Scientist: The starting design is a 91-residue minibinder against a bacterial DUF669 domain-containing protein.

Target: MNTNDEYYNQTFRLAGVTFDNPNGTSRQQLLEDIKCFRGSNGYDYKKGELTVNLVKYKFEDEDAIRVEVGISKDILGNISRKDLPFLLENYDYIHDIPNLDVYYGTPYGCSITVTFKNPDYIPPAPVVEEVAIEEPVITEPQNKEKSNNKTGFFSKLFKKK

Starting binder: GSLAGLSDAEFKEALLAELRNDDSMDIDTLEQELESAIANVDAGDAAARRRQKAAERRLAILKEYRESDDFNPEIYRFQLKRVLYQVLRYQ

Structure prediction before any mutation:
């Protein structure tokens, strides 16, 4: 990626959407419920109303990722084998999961959109606000470099977890 | 209130419509309705029994969330409405 965007999105189709969960919940019924209650294209849900989580786990001694929704952490499916290497490699760069889309069908399908922090992002240079001249000494050295530190217009624009 | 005199089927349809369109129900009322709906599930087959048990588990998790430091009443209301809709839709 050679753009200087701080974030980028990718969409992933879920696998495993036709299985039942260990707690007896049907994933197809969960998808139908999501689609029928308020829709699932992201425009029908406010952020936070249907929180999507990507949860790492072990399947037959290999790393895998399942997709959970809501406070009750209902499992909708998992990341496909095709997409799994990318998501495992970039797991720590996941910033947000803004969209979950459910598609009508027999069976219902589902995809999620994930926002990643761009690891190659270069923040814009800080803007140094020039204050009114507090002191008339323009021959100040250099001294200096007042350490230029006097105001520090740097902000913590990016504190990622 | 305005649901007096409705058959069980008519009450269900009115509640489903309200759950989709109205954010005005208070949280305690939603909890009561969900508890009642779960208790009234006809668990005559294995699929219905599994749905009932799943709803019970979801409600228990939501009640723990209600007591957490992260509690957000708008999110809680939404989650109660979603689970209640799910229970009623399949009865």
């Amino acid at each position: 990626m050679n753009t200087n965007d701080e974030y980028y999105n990718q969409t992933f189709r879920l696998a495993g959407v036709t299985f039942d969960n260990p707690n007896g919940t049907s994933r197809q019924q969960l998808l139908e419920d999501i689609k029928c209650f308020r829709g699932s294209n992201g425009y029908d849900y406010k952020k936070g109303e249907l929180t999507v989580n990507l949860v790492k786990y072990k399947f037959e001694d290999e790393d895998a990722i399942r997709v959970e929704v809501g406070i009750s952490k209902d499992i909708l499916g998992n990341i496909s084998r095709k997409d799994l290497p990318f998501l495992l490699e970039n797991y720590d760069y996941i910033h947000d999961i803004p969209n979950l889309d459910v598609y009508y069908g027999t069976p219902y399908g589902c995809s999620i959109t994930v926002t990643f922090k761009n690891p190659d992002y270069i923040p814009p240079a800080p803007v140094v606000e020039e204050v009114a001249i507090e002191e008339p000494v323009i021959t100040e050295p250099q001294n200096k470099e007042k350490s230029n530190n006097k105001t520090g217009f740097f902000s913590k624009l990016f504190k990622k977890k | 209130g305005s649901l007096a005199g409705l058959s069980d089927a008519e009450f269900k349809e009115a509640l489903l419509a309200e759950l989709r369109n109205d954010d005005s129900m208070d949280i305690d009322t939603l909890e009561q309705e969900l508890e009642s709906a779960i208790a009234n599930v006809d668990a005559g087959d294995a699929a219905a029994r599994r749905r009932q048990k799943a709803a019970e588990r979801r409600l228990a998790i939501l009640k723990e969330y209600r007591e957490s430091d992260d509690f957000n009443p708008e999110i809680y209301r939404f989650q109660l409405k979603r689970v209640l809709y799910q229970v009623l839709r399949y009865q």

How does it sit?

Colleague: Mainly on its third and fourth helices. Helix 3 covers the target's Ile71 and Ser72, while helix 4 runs along the target helix bearing Glu32, Asp33, Cys36 and Phe37. All structures and binding outcomes here are computed predictions, not measurements.

Scientist: The binder's Arg20, on helix 1, rests against the target's Phe37. Is R20E predicted to be neutral for binding?

Colleague: No, detrimental. No reliable pose emerges. Glutamate may cover the ring less well, and it brings negative charge toward an already acidic helix.

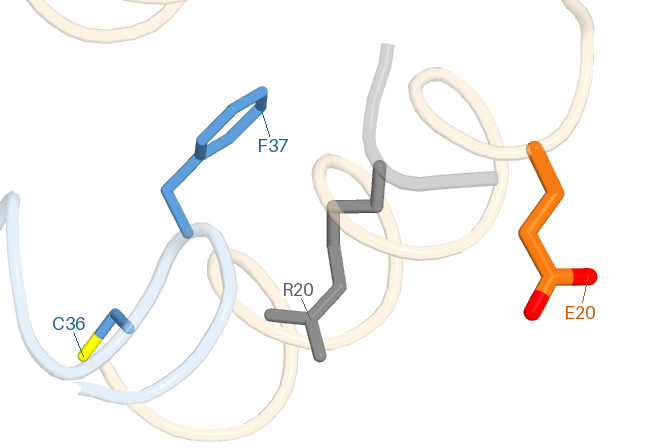
R20E beside the target's Cys36 and Phe37, with the old side chain gray, the new one orange and target residues blue. Only one of the repeated predictions is pictured each time, with dashes for its possible hydrogen bonds; the description keeps to bonds found in a majority of the models.

Scientist: Tyr65 packs against the target's Ile71. Up, down or flat: where does Y65R send predicted binding?

Colleague: Down, again without a dependable pose. Isoleucine's greasy side chain probably prefers an aromatic ring to a flexible, charged neighbor.

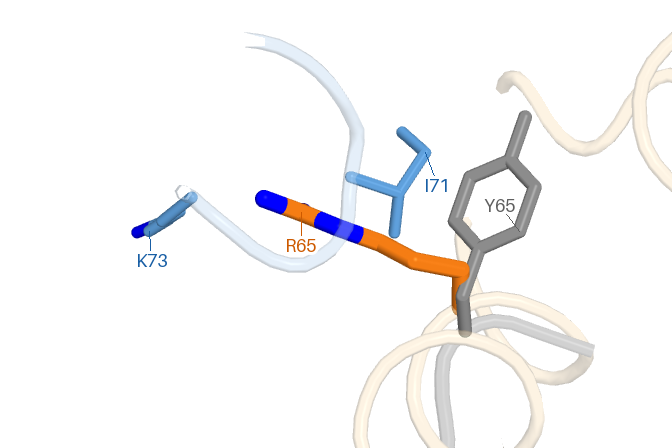
Y65R with the target's Ile71 and Lys73.

Scientist: Gln86 touches and hydrogen-bonds to the target's Asp33. Should Q86R raise, lower or preserve binding?

Colleague: It is expected to lower it, and the binder's placement becomes uncertain. Arginine beside aspartate sounds attractive, but it may be too long for this spot.

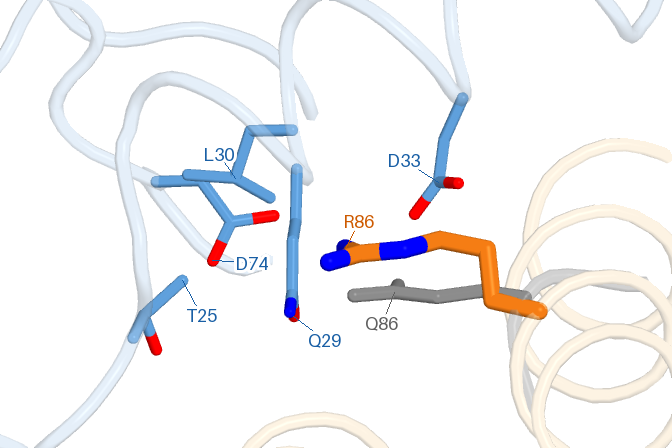
Q86R with target residues including Gln29, Leu30 and Asp33.

Scientist: Gln79 hydrogen-bonds to the backbone of the target's Glu49. What happens to binding in the Q79E variant?

Colleague: It is predicted to rise sharply, making this the current lead. Glu79 lies against the target's Gly70 and Ile71 and bonds to the Ile71 backbone, plausibly because a carboxylate is a good acceptor for a backbone NH. Nearby, the binder's Phe78 gains Leu50 and its Tyr85 gains Cys36, although Ile75 leaves Gly48 and Glu49, and Arg82 loses its salt bridge to Asp74.

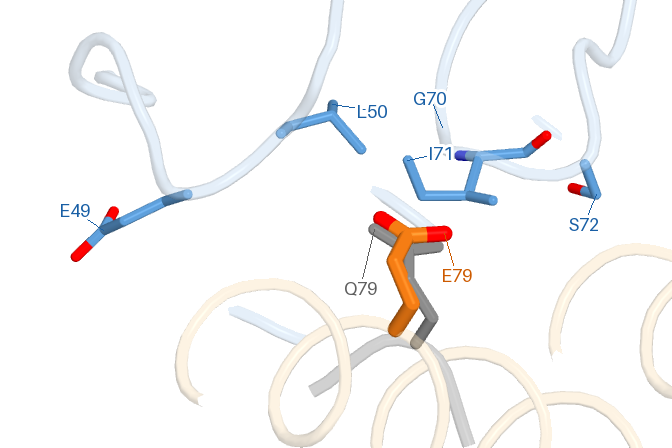
Q79E with the target's Glu49, Leu50, Gly70, Ile71 and Ser72.

Scientist: Arg57 grazes the target's Asn23, and Tyr90 lies on Gln29, hydrogen-bonding to it and Asp33. Are R57K and Y90W together neutral in the prediction?

Colleague: No, detrimental. Neither new residue keeps a stable hold on the target, despite some contacts gained elsewhere. Losing tyrosine's hydrogen bonds could explain it, but the two mutations aren't separated.

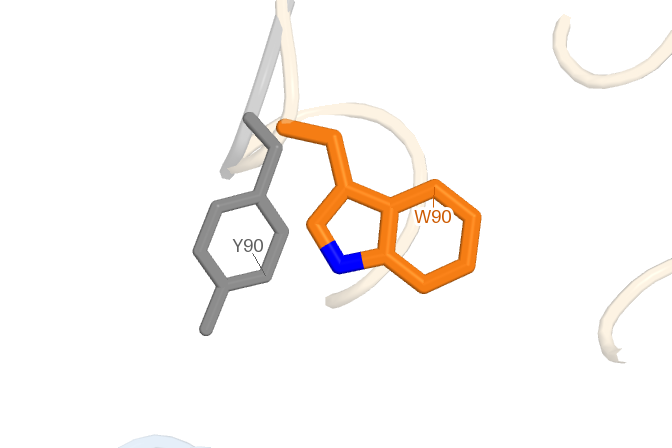
Y90W, with no target residue near enough to be drawn.

Scientist: Arg89 forms salt bridges with the target's Glu32 and Asp33 and leans on Cys36. Is predicted binding up, down or flat with R89K?

Colleague: Far down. Lysine keeps the salt bridges but loses Cys36. Charge alone seems insufficient, and arginine's broad, flat tip may supply useful packing.

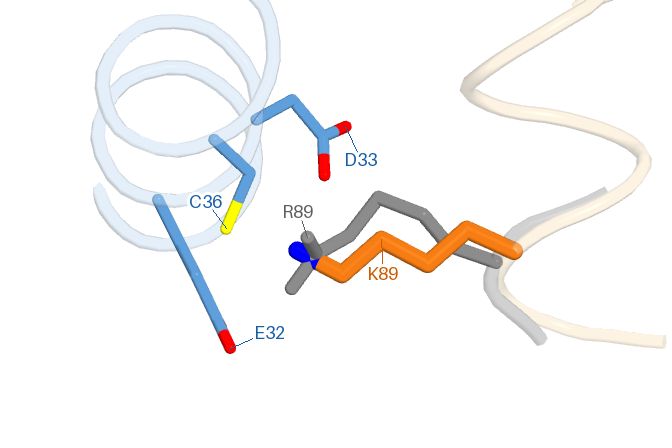
R89K with the target's Glu32, Asp33 and Cys36.

Scientist: Ala54 only brushes the target's Thr25. Does A54N raise, lower or preserve modelled binding?

Colleague: It roughly preserves it, so the current lead keeps alanine. Asn54 does settle against Thr25, but extra contact at this polar edge apparently adds little.

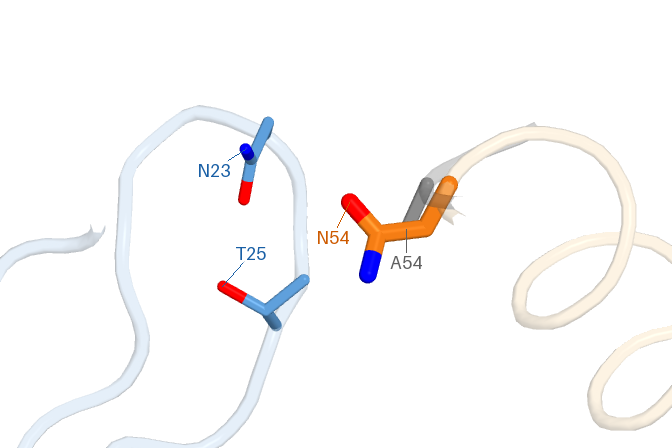
A54N with the target's Asn23 and Thr25.

Scientist: Tyr85 packs against the target's Cys36 and Phe37 and hydrogen-bonds to the Cys36 backbone. What does Y85F do to binding?

Colleague: It likely goes up, and this variant becomes the current lead. Phe85 keeps the packing without the hydrogen bond. Perhaps that bond never repaid the cost of stripping water from the hydroxyl.

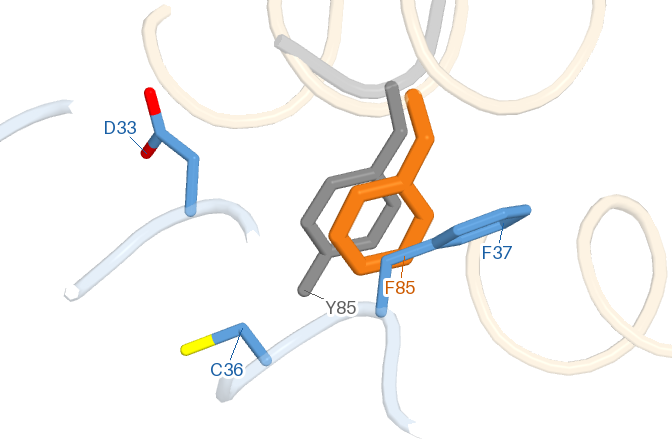
Y85F with the target's Asp33, Cys36 and Phe37.

Scientist: So Phe85 now covers the target's Cys36 and Phe37. Is F85L expected to be neutral?

Colleague: No, strongly detrimental. Leucine reaches only Phe37, the binder shifts, and among other changes its Arg89 loses the salt bridge to Glu32. Spanning this patch seems to take an aromatic ring.

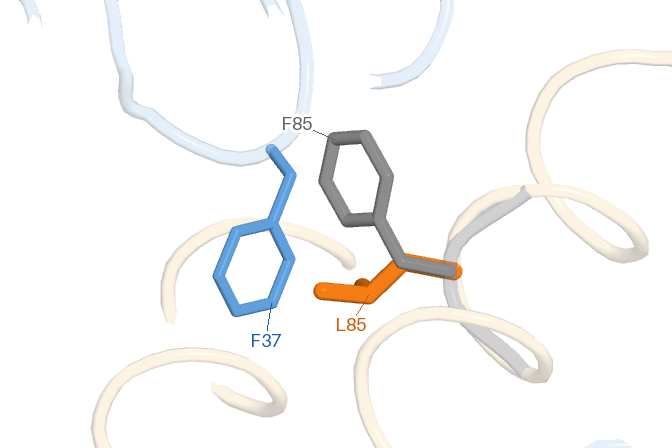
F85L with the target's Phe37.

Scientist: Phe78 nestles among the target's Phe37, Tyr45, Glu49 and Leu50, while Glu79 holds Gly70 and Ile71. Up, down or flat for F78N with E79S?

Colleague: Down, in the prediction. Asn78 just skims Glu49, Ser79 hardly reaches Ile71, and the pose moves. Both are probably too short to replace the lost packing and backbone bond, though their shares are unknown.

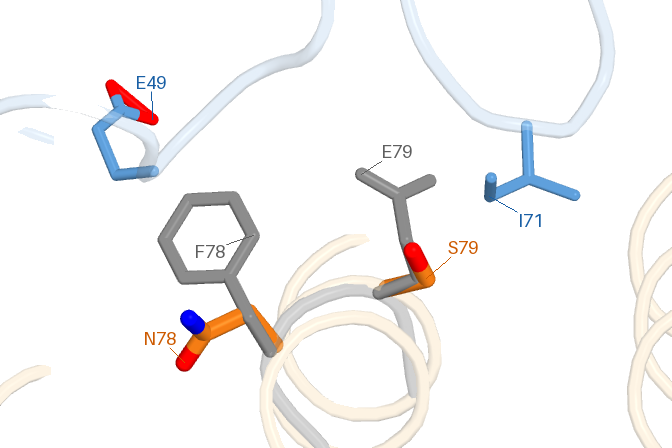
F78N and E79S with the target's Glu49 and Ile71.

Scientist: Consider E79M with F85Y, changing the residue bonded to the target's Ile71 backbone and the ring on Cys36 and Phe37. Is predicted binding raised, lowered or preserved?

Colleague: Greatly lowered, with no trustworthy pose. Tyr85 is the less favored ring, but the earlier Q79E variant docks with it and differs from this one only at position 79. That points to methionine, which is a poor substitute for a carboxylate in hydrogen bonding.

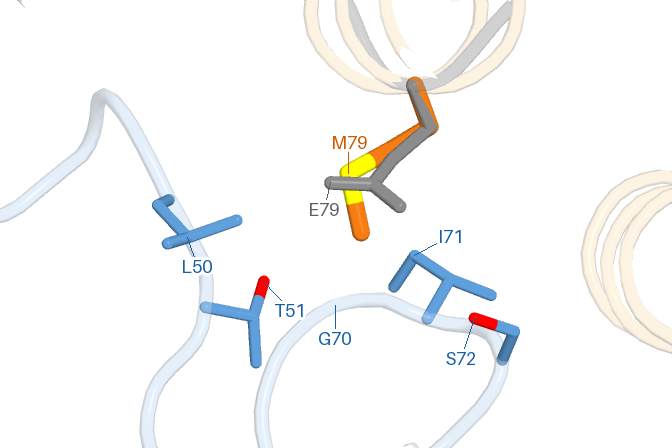
E79M with target residues including Leu50, Gly70 and Ile71.

Scientist: Back to Phe85 on the target's Cys36 and Phe37. What happens to binding with F85V?

Colleague: It likely falls steeply. Valine touches only Phe37, the pose slides, and the binder's Arg89 again lets go of Glu32. New contacts from its Arg20 don't compensate. As with leucine, being hydrophobic seems not to be enough.

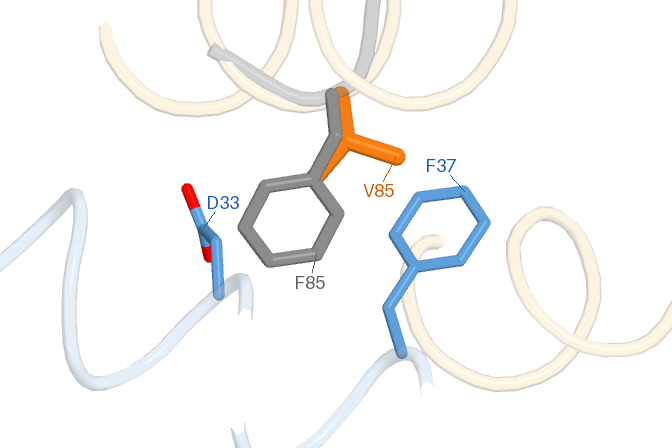
F85V with the target's Asp33 and Phe37.

Scientist: Arg82 lies against the target's Phe37 and Leu50. Is R82E a neutral mutation in the model?

Colleague: No, heavily detrimental. Glu82 keeps Phe37 but loses Leu50, and the binder's Phe78 comes off Tyr45. Shorter reach may matter, as may putting an acid near the target's Glu49 and Asp74.

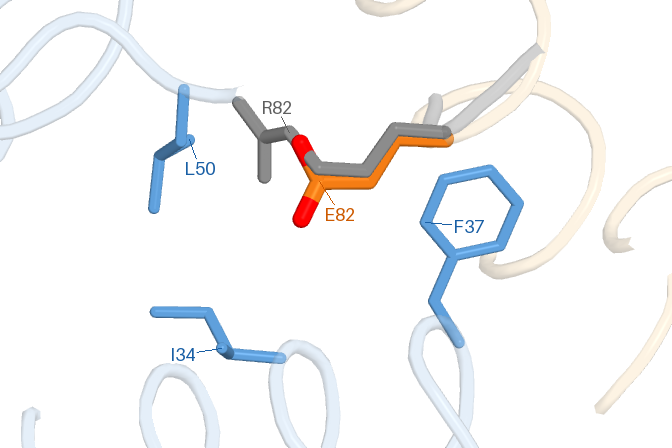
R82E with the target's Ile34, Phe37 and Leu50.

Scientist: Arg58 touches the target's Ser72 and pairs with Asp74, while Arg89 engages Glu32, Asp33 and Cys36. With R58F and R89N, is expected binding up, down or flat?

Colleague: Down. Phe58 retains only Ser72, and Asn89 has no lasting contact. Lost salt bridges are a plausible cause, though neither mutation is isolated. The contacts don't explain why this costs less than R89K.

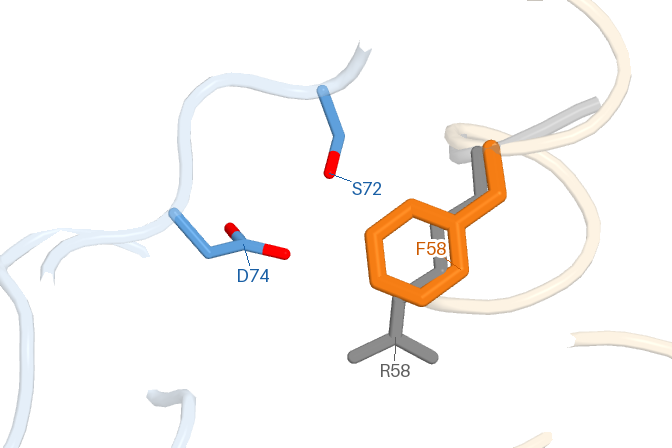
R58F with the target's Ser72 and Asp74.

Scientist: Arg50 has only a glancing contact with the target's Gly24, and Tyr90 hydrogen-bonds to Gln29 and Asp33. Do R50K and Y90R together raise, lower or preserve predicted binding?

Colleague: They raise it, giving a new current lead. Lys50 makes no consistent contact. Arg90 rests on Gln29, bonds to its backbone and forms salt bridges with Glu32 and Asp33. Matching that acidic patch is a plausible explanation, but the gain belongs to the pair.

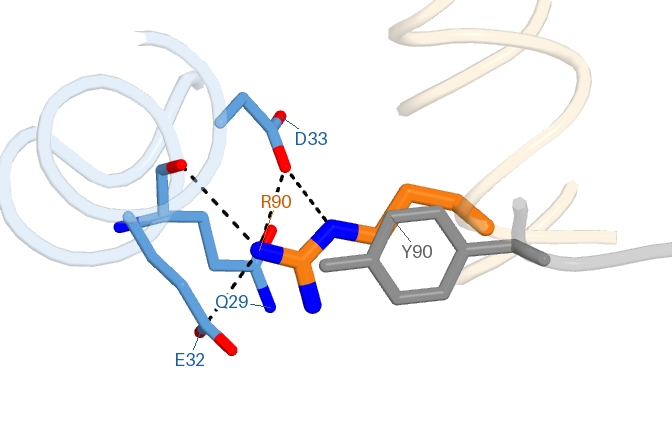
Y90R with the target's Gln29, Glu32 and Asp33.

Scientist: Which design comes out best overall?

Colleague: That last one, carrying R50K, Q79E, Y85F and Y90R. It has a confidently modelled interface and far better predicted binding than the start.

Final binder: GSLAGLSDAEFKEALLAELRNDDSMDIDTLEQELESAIANVDAGDAAARKRQKAAERRLAILKEYRESDDFNPEIYRFELKRVLFQVLRRQ

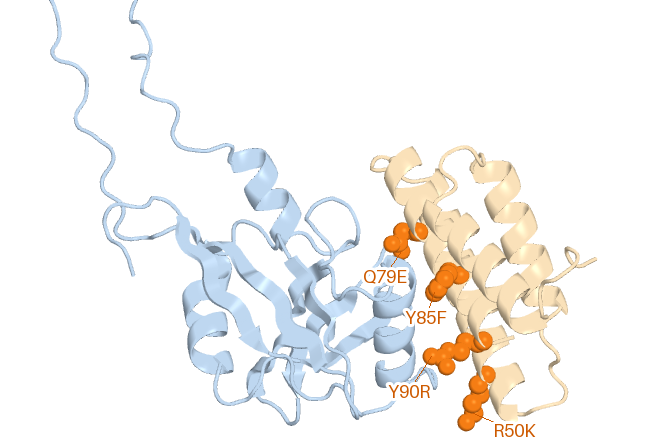
The whole final complex, with the target pale blue, the binder pale orange and side chains that differ from the start as orange spheres.

Scientist: What does this target want from a binder?

Colleague: The predictions favor a nonpolar core flanked by well-placed charges, mostly on helix 4. Binder position 85 does best with phenylalanine across the target's Cys36 and Phe37, and position 79 with glutamate at the Ile71 backbone. They favor keeping Tyr65 on Ile71, Arg20 and Arg82 against Phe37, Gln86 by Asp33, and Arg89 at Glu32 and Asp33. Support for Phe78 in the pocket by Tyr45 and Leu50, Arg58 at Asp74 and Arg90 at the acidic patch is less direct, since it comes from paired mutations.

They disfavor acids at 20 or 82, leucine or valine at 85, methionine at 79 and lysine at 89. Nor is positive charge welcome everywhere on this acidic surface: arginine at 65 or 86 is predicted to weaken binding.